# Antibody mutations at the interface with an MftR C-terminal domain-containing protein

Target, an MftR C-terminal domain-containing protein from Anaeromyxobacter: MLDAVMIGGRELRPAPLTLRGIHALMKAGHVSKLPGYAELPDHEQLVLMVGFVAAALGVEESWLWDNVGVADFDALRRLFEGVLLASRLVGEKPEPGEAVSR

Starting antibody Fv (heavy chain H: and light chain L:, each numbered sequentially): VH: EVQLVESGGGLVQPGGSLRLSCAASGFTFSDYIMNWVRQAPGKGLEWVSYIWPDGSYIYYADSVKGRFTISRDNAKNSLYLQMNSLRAEDTAVYYCARRDRGDGGLVDIEGFAYWGQGTLVTVSS VL: DIVMTQSPLSLPVTPGEPASISCRSSQSLGPFSPFTYLDWYLQKPGQSPQLLIYLVSKRYSGVPDRFSGSGSGTDFTLKISRVEAEDVGVYYCMQIGRRTTFGQGTRLEIK

Modelled complex:
Amino acid sequence: MLDAVMIGGRELRPAPLTLRGIHALMKAGHVSKLPGYAELPDHEQLVLMVGFVAAALGVEESWLWDNVGVADFDALRRLFEGVLLASRLVGEKPEPGEAVSR
Amino acid sequence: EVQLVESGGGLVQPGGSLRLSCAASGFTFSDYIMNWVRQAPGKGLEWVSYIWPDGSYIYYADSVKGRFTISRDNAKNSLYLQMNSLRAEDTAVYYCARRDRGDGGLVDIEGFAYWGQGTLVTVSS
Amino acid sequence: DIVMTQSPLSLPVTPGEPASISCRSSQSLGPFSPFTYLDWYLQKPGQSPQLLIYLVSKRYSGVPDRFSGSGSGTDFTLKISRVEAEDVGVYYCMQIGRRTTFGQGTRLEIK
């Protein structure tokens, strides 16, 4: 289910966060912002996305900043979503057509 | 059962002050962003303010900034809105609302599924 | 602030007919996020608002499947496939962000 993406000539695959990755994100102050991700300004959403992807995949943040172009935004978003899914930071909900009718 | 109960509404003169409370129960209050939303009589919904679980981020609508102060006491499971320099246009029903989060997930289920019944504030001479 | 503009503001509907409500944002919602935090609420007469749709298109628990949401970028739509008498009220779209904002509301009435 978690598809690899191509960014900057590299194949990047979603991976779950490890304790080392979580610790790095805590030290950067990113974990405390996750519950209010929706409320963050656009640039802070981007910073968290880059931070989580870097921590989960063991990729340098500076490489992501330098090599993710505008054409790569959809790939980066899918990669971030994949990291969240693999780390169980997003819930699974019934398909909209499977919701209980009232 | 999740419950939110507002209190502290009433009649107040322009320029006066009022403090609203919202008592929360049935959930771990300290895990949630909490909101105040108001509705003037016969008008639409207007978001007023929110406060993050640890109080680290607080934001206000421009219409109330500098006059209203949101706060929380996580030990008492309570949300507050201190309203100063009240104006006639602040007349409204004030709701507290919980910003929801997903089961185990933190970013993919957002919305206000739980609202209090509201408390009426009337600012009039 | 992101301004949310609804149309129509008043929507008389014959029971059993479809209804459609538009919501437009003054700027794109969540361009740097895999999630678009756009909700729809119904406020029935004399009640607190109730959540219908979150994340553009996901129905909240207990919401009938005749309600559906769609859209992207700046343009969003709530559809009711067959309006029932219990659907009467005011519908609001809302975006969650640094400052959360509501649309001005669409009053749905049975004619």

All structures and binding changes described here are predictions of a computational model, not experimental observations.

## The CDR-L1 loop

Trial 1 makes L:p.Phe32Asn, replacing a residue that lies against target Asp42, Leu46 and Phe73. If this mutation were made, binding would probably be severely compromised. The variant has no reliable pose, which suggests that a small amide cannot replace the ring on this partly hydrophobic patch.

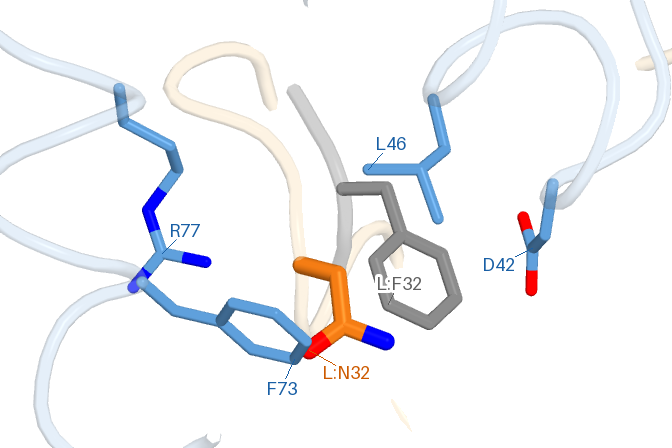
L:p.Phe32Asn is overlaid on the earlier pose, with the old side chain gray, the new one orange and target Asp42, Leu46, Phe73 and Arg77 blue. Throughout, dashed lines are the polar contacts of just the one model drawn; a bond that most other predictions lack is treated as absent in the text.

Trial 2, L:p.Ser33Asn, changes a serine resting on target Tyr37. This variant is predicted to bind better and becomes the working design. The pose shifts, L:Asn33 hydrogen-bonds to target Gln45, and H:Tyr57 bonds to target Lys33. The longer amide probably reaches a partner that serine cannot.

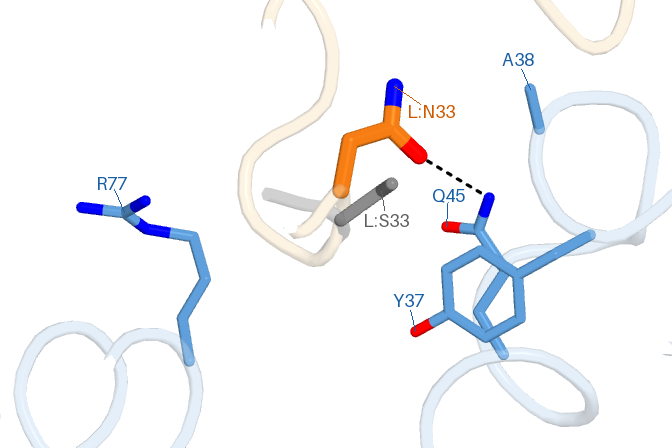
L:p.Ser33Asn is shown with target Tyr37 and Gln45.

## Contacts around target Glu39

Trial 3, H:p.Arg99Tyr, replaces an arginine that forms a salt bridge with target Glu39 and bonds to the backbone of target Pro35. Predicted binding trails far behind that of the working design. No dependable pose emerges, plausibly because tyrosine cannot balance the glutamate's charge.

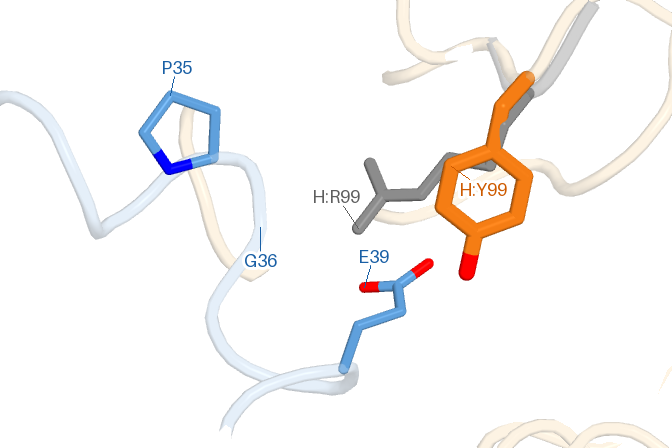
H:p.Arg99Tyr is overlaid on the earlier pose beside target Pro35 and Glu39.

Trial 4 combines H:p.Ile33Ala + H:p.Tyr50Gln + H:p.Glu110Gln + L:p.Phe32Val. H:Ile33 and H:Tyr50 touch target Glu39, H:Glu110 has no steady partner, and L:Phe32 contacts target Gln45, Met49 and Phe73, among others. Predicted binding goes down sharply, and the pose is uncertain. Smaller side chains at both patches may be responsible, although no mutation is isolated.

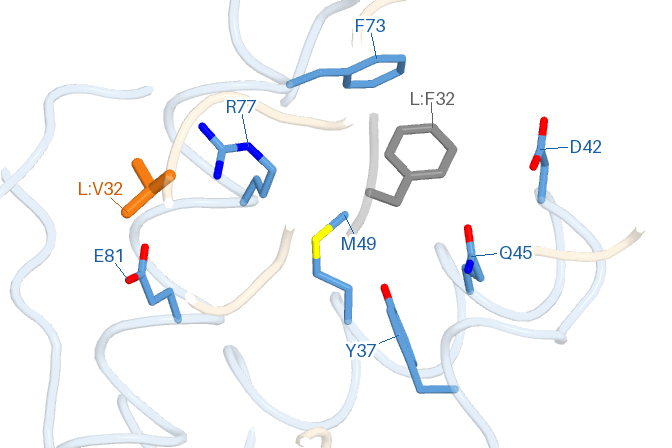
L:p.Phe32Val is overlaid on the earlier pose near target Gln45, Met49 and Phe73.

## CDR-H3 and the surrounding loops

Trial 5, H:p.Asp108Ser, changes an aspartate that touches target Val90 and bonds to the backbone of target Gly91. Carrying it, the binder is improved in predicted binding, and the mutation is kept. Serine bonds to the backbone of target Pro35, while H:Val107 gains contact with target Leu84 and a backbone bond to target Leu89. A small, neutral residue may let the loop settle against these nonpolar groups.

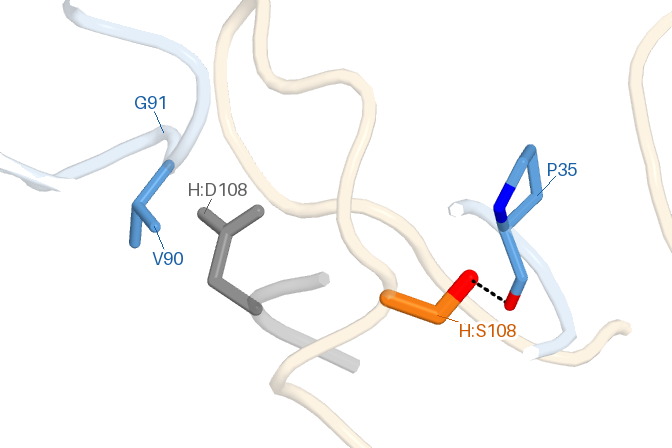
H:p.Asp108Ser is shown with target Pro35, Val90 and Gly91.

Trial 6 makes H:p.Asp103Val + H:p.Val107Ile + L:p.Tyr37Phe + L:p.Ile96Arg. H:Asp103 touches target Lys93, and H:Val107 sits among target Leu34, Leu84, Leu89 and Val90. L:Tyr37 meets target Ala38, which L:Ile96 grazes. Computed affinity is flagged as far lower. H:Ile107 stays engaged, but the bonds from H:Ser108 to target Pro35 and from L:Pro31 to target Arg77 disappear. These losses may matter, but cannot be assigned to one mutation.

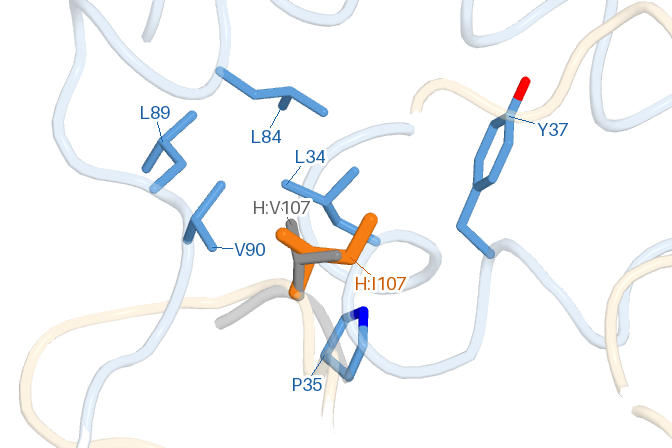
H:p.Val107Ile is shown among target Leu34, Tyr37, Leu89 and Val90.

Trial 7 makes H:p.Trp52Phe + H:p.Ser108Arg + L:p.Phe35Trp + L:p.Gly97Asn. On the target, the tryptophan covers Lys33, Gly36 and Leu40, the serine bonds to Pro35, the phenylalanine touches Glu81 and Val90, and the glycine skims Ala38 and Glu39. With these mutations, binding would be expected to suffer greatly. No trustworthy pose results, and crowding by the enlarged side chains is one possible cause.

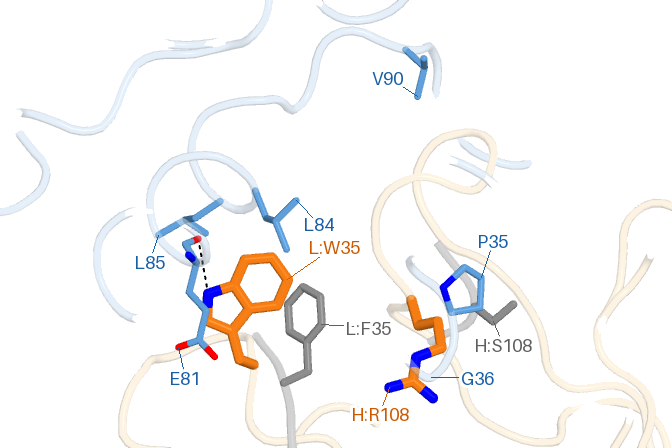
L:p.Phe35Trp and H:p.Ser108Arg are shown with target Pro35, Glu81 and Val90.

Trial 8, H:p.Ile33Met, alters a CDR-H1 residue that only brushes target Pro35, Gly36 and Glu39. The variant is predicted to bind about as well as the working design and is not kept. Methionine rests on target Glu39 while H:Tyr57 loses target Leu40, perhaps an even exchange.

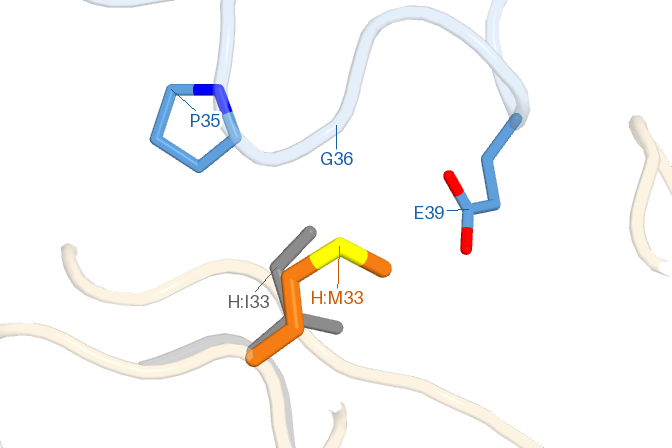
H:p.Ile33Met is shown beside target Pro35, Gly36 and Glu39.

Trial 9, H:p.Gly105Pro, replaces a glycine in faint contact with target Leu89, Val90 and Gly91. Modelled binding trails that of the working design. Proline meets target Leu89, but H:Leu106 loses its backbone bond to that residue. The rigid ring may suit this particular loop sequence poorly.

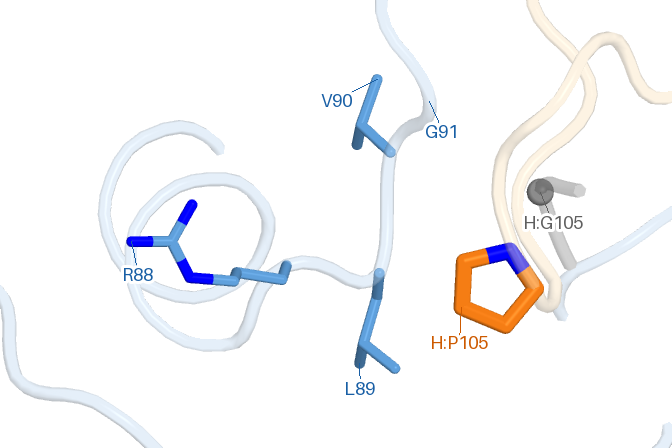
H:p.Gly105Pro is shown beside target Leu89, Val90 and Gly91.

Trial 10 combines H:p.Gly105Pro + H:p.Leu106Asn + H:p.Val107Ile + L:p.Ile96Leu. H:Leu106 and H:Val107 both touch target Leu34 and bond to the backbone of target Leu89, whereas H:Gly105 and L:Ile96 make marginal contact. Predicted binding goes up, and all four mutations enter the working design. H:Pro105 now meets target Val31, and H:Asn106 lies on target Leu89 and Val90. H:Ile107 keeps the backbone bond and adds target Tyr37, while L:Leu96 remains peripheral. The loop appears to repack in a way that accommodates proline.

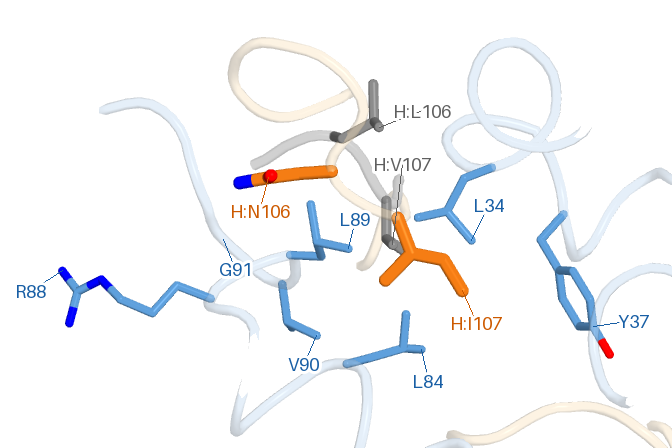
H:p.Val107Ile and H:p.Leu106Asn are shown with target Leu34, Tyr37, Leu89 and Val90.

## The target's helices and adjoining loops

Trial 11, L:p.Pro34His, changes a CDR-L1 proline nestled among target Tyr37, Phe80, Glu81 and Leu84. Carrying it, the binder is strongly impaired in predicted binding. It cannot be placed reliably, probably because histidine is too large and polar for this site or alters the loop's shape.

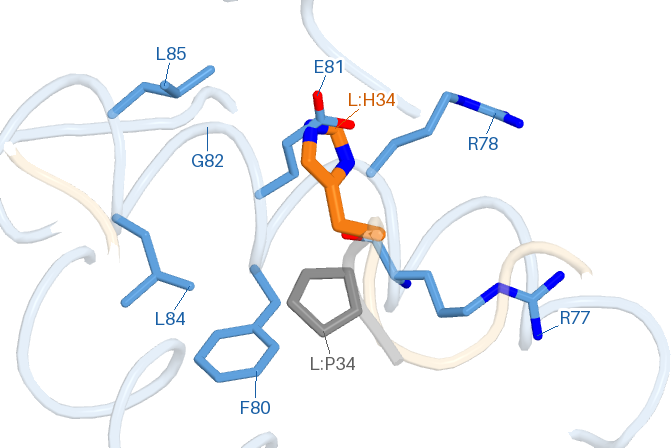
L:p.Pro34His is overlaid on the earlier pose near target Phe80, Glu81 and Leu84.

Trial 12 makes H:p.Arg99Phe + H:p.Asn106Leu + H:p.Ile107Thr + H:p.Glu110Asn. The arginine pairs with target Glu39, the asparagine and isoleucine both touch target Val90, and the glutamate lies near the like-charged target Glu92. Computed affinity registers a steep fall, with no credible pose. Losing the salt bridge may contribute, as in trial 3, as may placing polar threonine at a hydrophobic site.

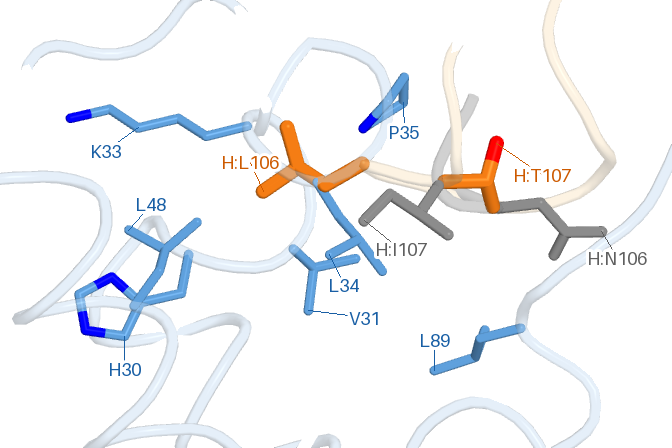
H:p.Asn106Leu and H:p.Ile107Thr are overlaid on the earlier pose near target Val31, Leu34 and Leu89.

Trial 13 makes H:p.Tyr59Glu + H:p.Ser108Glu + L:p.Tyr60Lys + L:p.Leu96Val. H:Ser108 bonds to target Pro35, while the others touch the target lightly or not steadily. If these mutations were made, binding would be expected to weaken greatly. The pose is unresolved. Glutamate at H:108 may be unfavorable, consistent with serine outperforming aspartate there, but it is not tested alone.

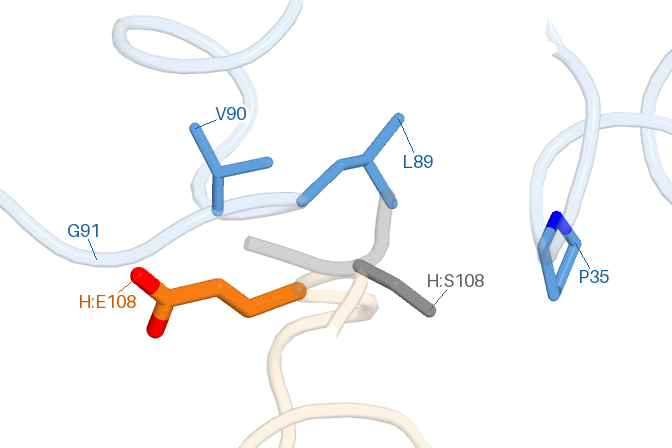
H:p.Ser108Glu is shown with target Pro35, Leu89 and Val90.

Trial 14 makes H:p.Pro105Gly + H:p.Asn106Leu + H:p.Ile107Leu + L:p.Arg98Asn. The heavy-chain residues span a patch including target Val31, Tyr37, Leu84 and Leu89, and L:Arg98 contacts target Ala38 and Pro41. This variant is predicted to bind much worse. The pose shifts, and L:Asn98 bonds to the backbone of target Glu39. H:Gly105 loses target Val31, and H:Leu107 loses target Tyr37 and Leu84, suggesting a looser hydrophobic fit.

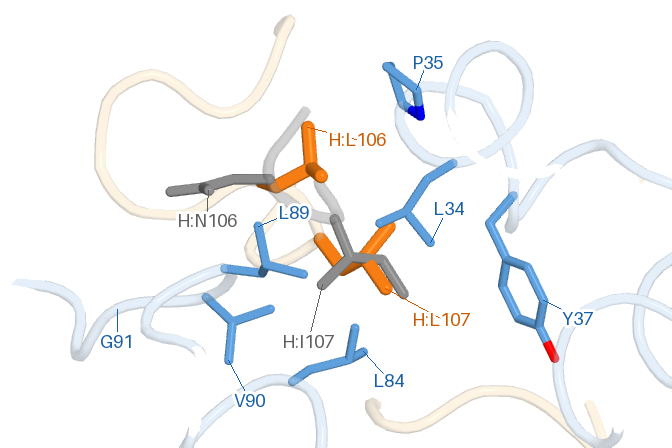
H:p.Ile107Leu and H:p.Asn106Leu are shown with target Leu34, Tyr37, Leu84 and Leu89.

Trial 15 tests H:p.Asn106Leu alone, where asparagine lies on target Leu89 and Val90. Predicted binding resembles that of the working design, so asparagine stays. Leucine keeps those contacts and adds target Gly91. This tolerance suggests that the outcomes of trials 10, 12 and 14 depend mainly on their other mutations.

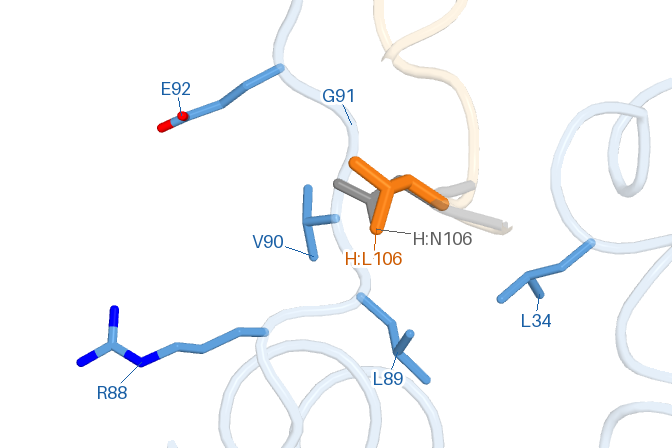
H:p.Asn106Leu is shown beside target Leu89, Val90 and Gly91.

Trial 16, L:p.Phe35Tyr, adds a hydroxyl to a ring touching target Glu81 and Val90. Predicted binding goes down steeply. Tyrosine holds no stable contact, and L:Phe32 loses target Gln45. The site may lack room or a bonding partner for the hydroxyl.

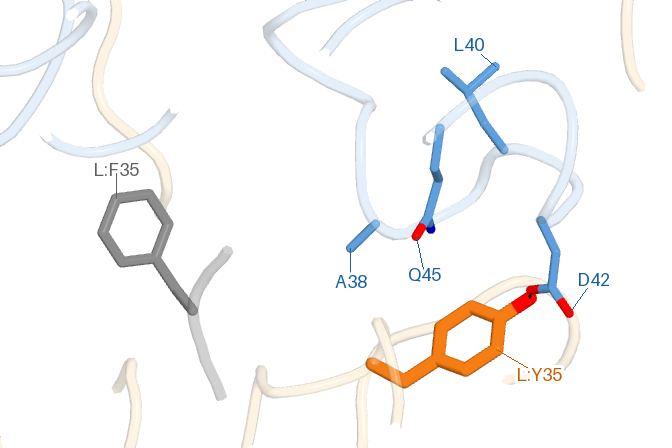
L:p.Phe35Tyr is shown with the old binder overlaid on the new pose, near target Ala38, Leu40, Asp42 and Gln45.

Trial 17, H:p.Asp103Tyr, changes a CDR-H3 residue that now has no steady target partner. Carrying it, the binder is essentially unchanged in predicted binding, and aspartate stays. Tyrosine lies along target Glu92, Lys93 and Pro94, while H:Ile109 loses target Glu92. The contacts do not clearly explain the lack of benefit.

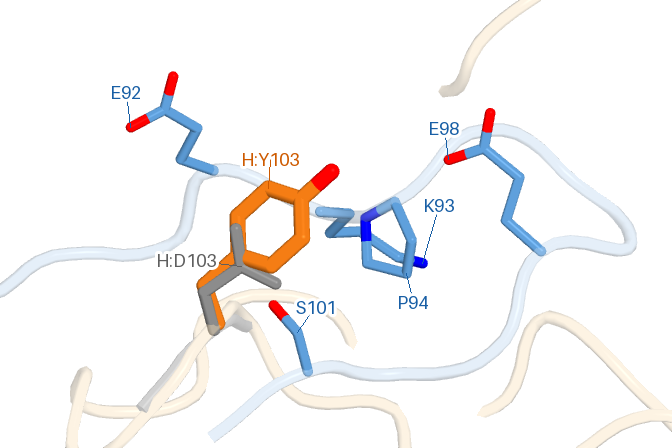
H:p.Asp103Tyr is shown beside target Glu92, Lys93 and Pro94.

## The whole interface

The best design is that of trial 10, with predicted binding far better than the start. It carries H:p.Gly105Pro + H:p.Leu106Asn + H:p.Val107Ile + H:p.Asp108Ser + L:p.Ser33Asn + L:p.Ile96Leu.

Final sequence: VH: EVQLVESGGGLVQPGGSLRLSCAASGFTFSDYIMNWVRQAPGKGLEWVSYIWPDGSYIYYADSVKGRFTISRDNAKNSLYLQMNSLRAEDTAVYYCARRDRGDGPNISIEGFAYWGQGTLVTVSS VL: DIVMTQSPLSLPVTPGEPASISCRSSQSLGPFNPFTYLDWYLQKPGQSPQLLIYLVSKRYSGVPDRFSGSGSGTDFTLKISRVEAEDVGVYYCMQLGRRTTFGQGTRLEIK

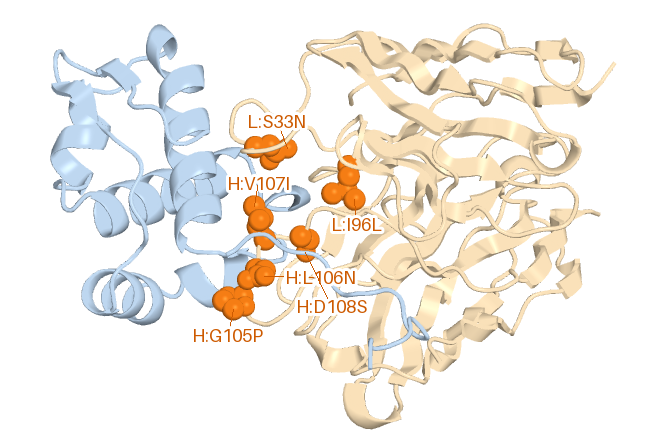
The final complex shows the target in pale blue and the binder in pale orange, with side chains that differ from the start as orange spheres.

Against the target's helices, the predictions favor phenylalanine at L:32 and L:35, proline at L:34, and an amide at L:33 that reaches target Gln45. Around target Glu39, they favor the positive charge of H:Arg99, with H:Tyr50 and H:Trp52 providing aromatic contacts. In CDR-H3, they favor small, neutral serine at H:108 and a branched hydrophobic residue at H:107 whose backbone pairs with target Leu89. H:Ile107, H:Pro105 and L:Leu96 are supported only in combination.

Positions H:33, H:103 and H:106 tolerate the single mutations tried, without clear predicted gain. The predictions argue against adding polarity at L:32, L:34 or L:35, removing the charge at H:99, or introducing H:Pro105 alone. Charged side chains at H:108 also appear unfavorable, although only aspartate is compared in isolation.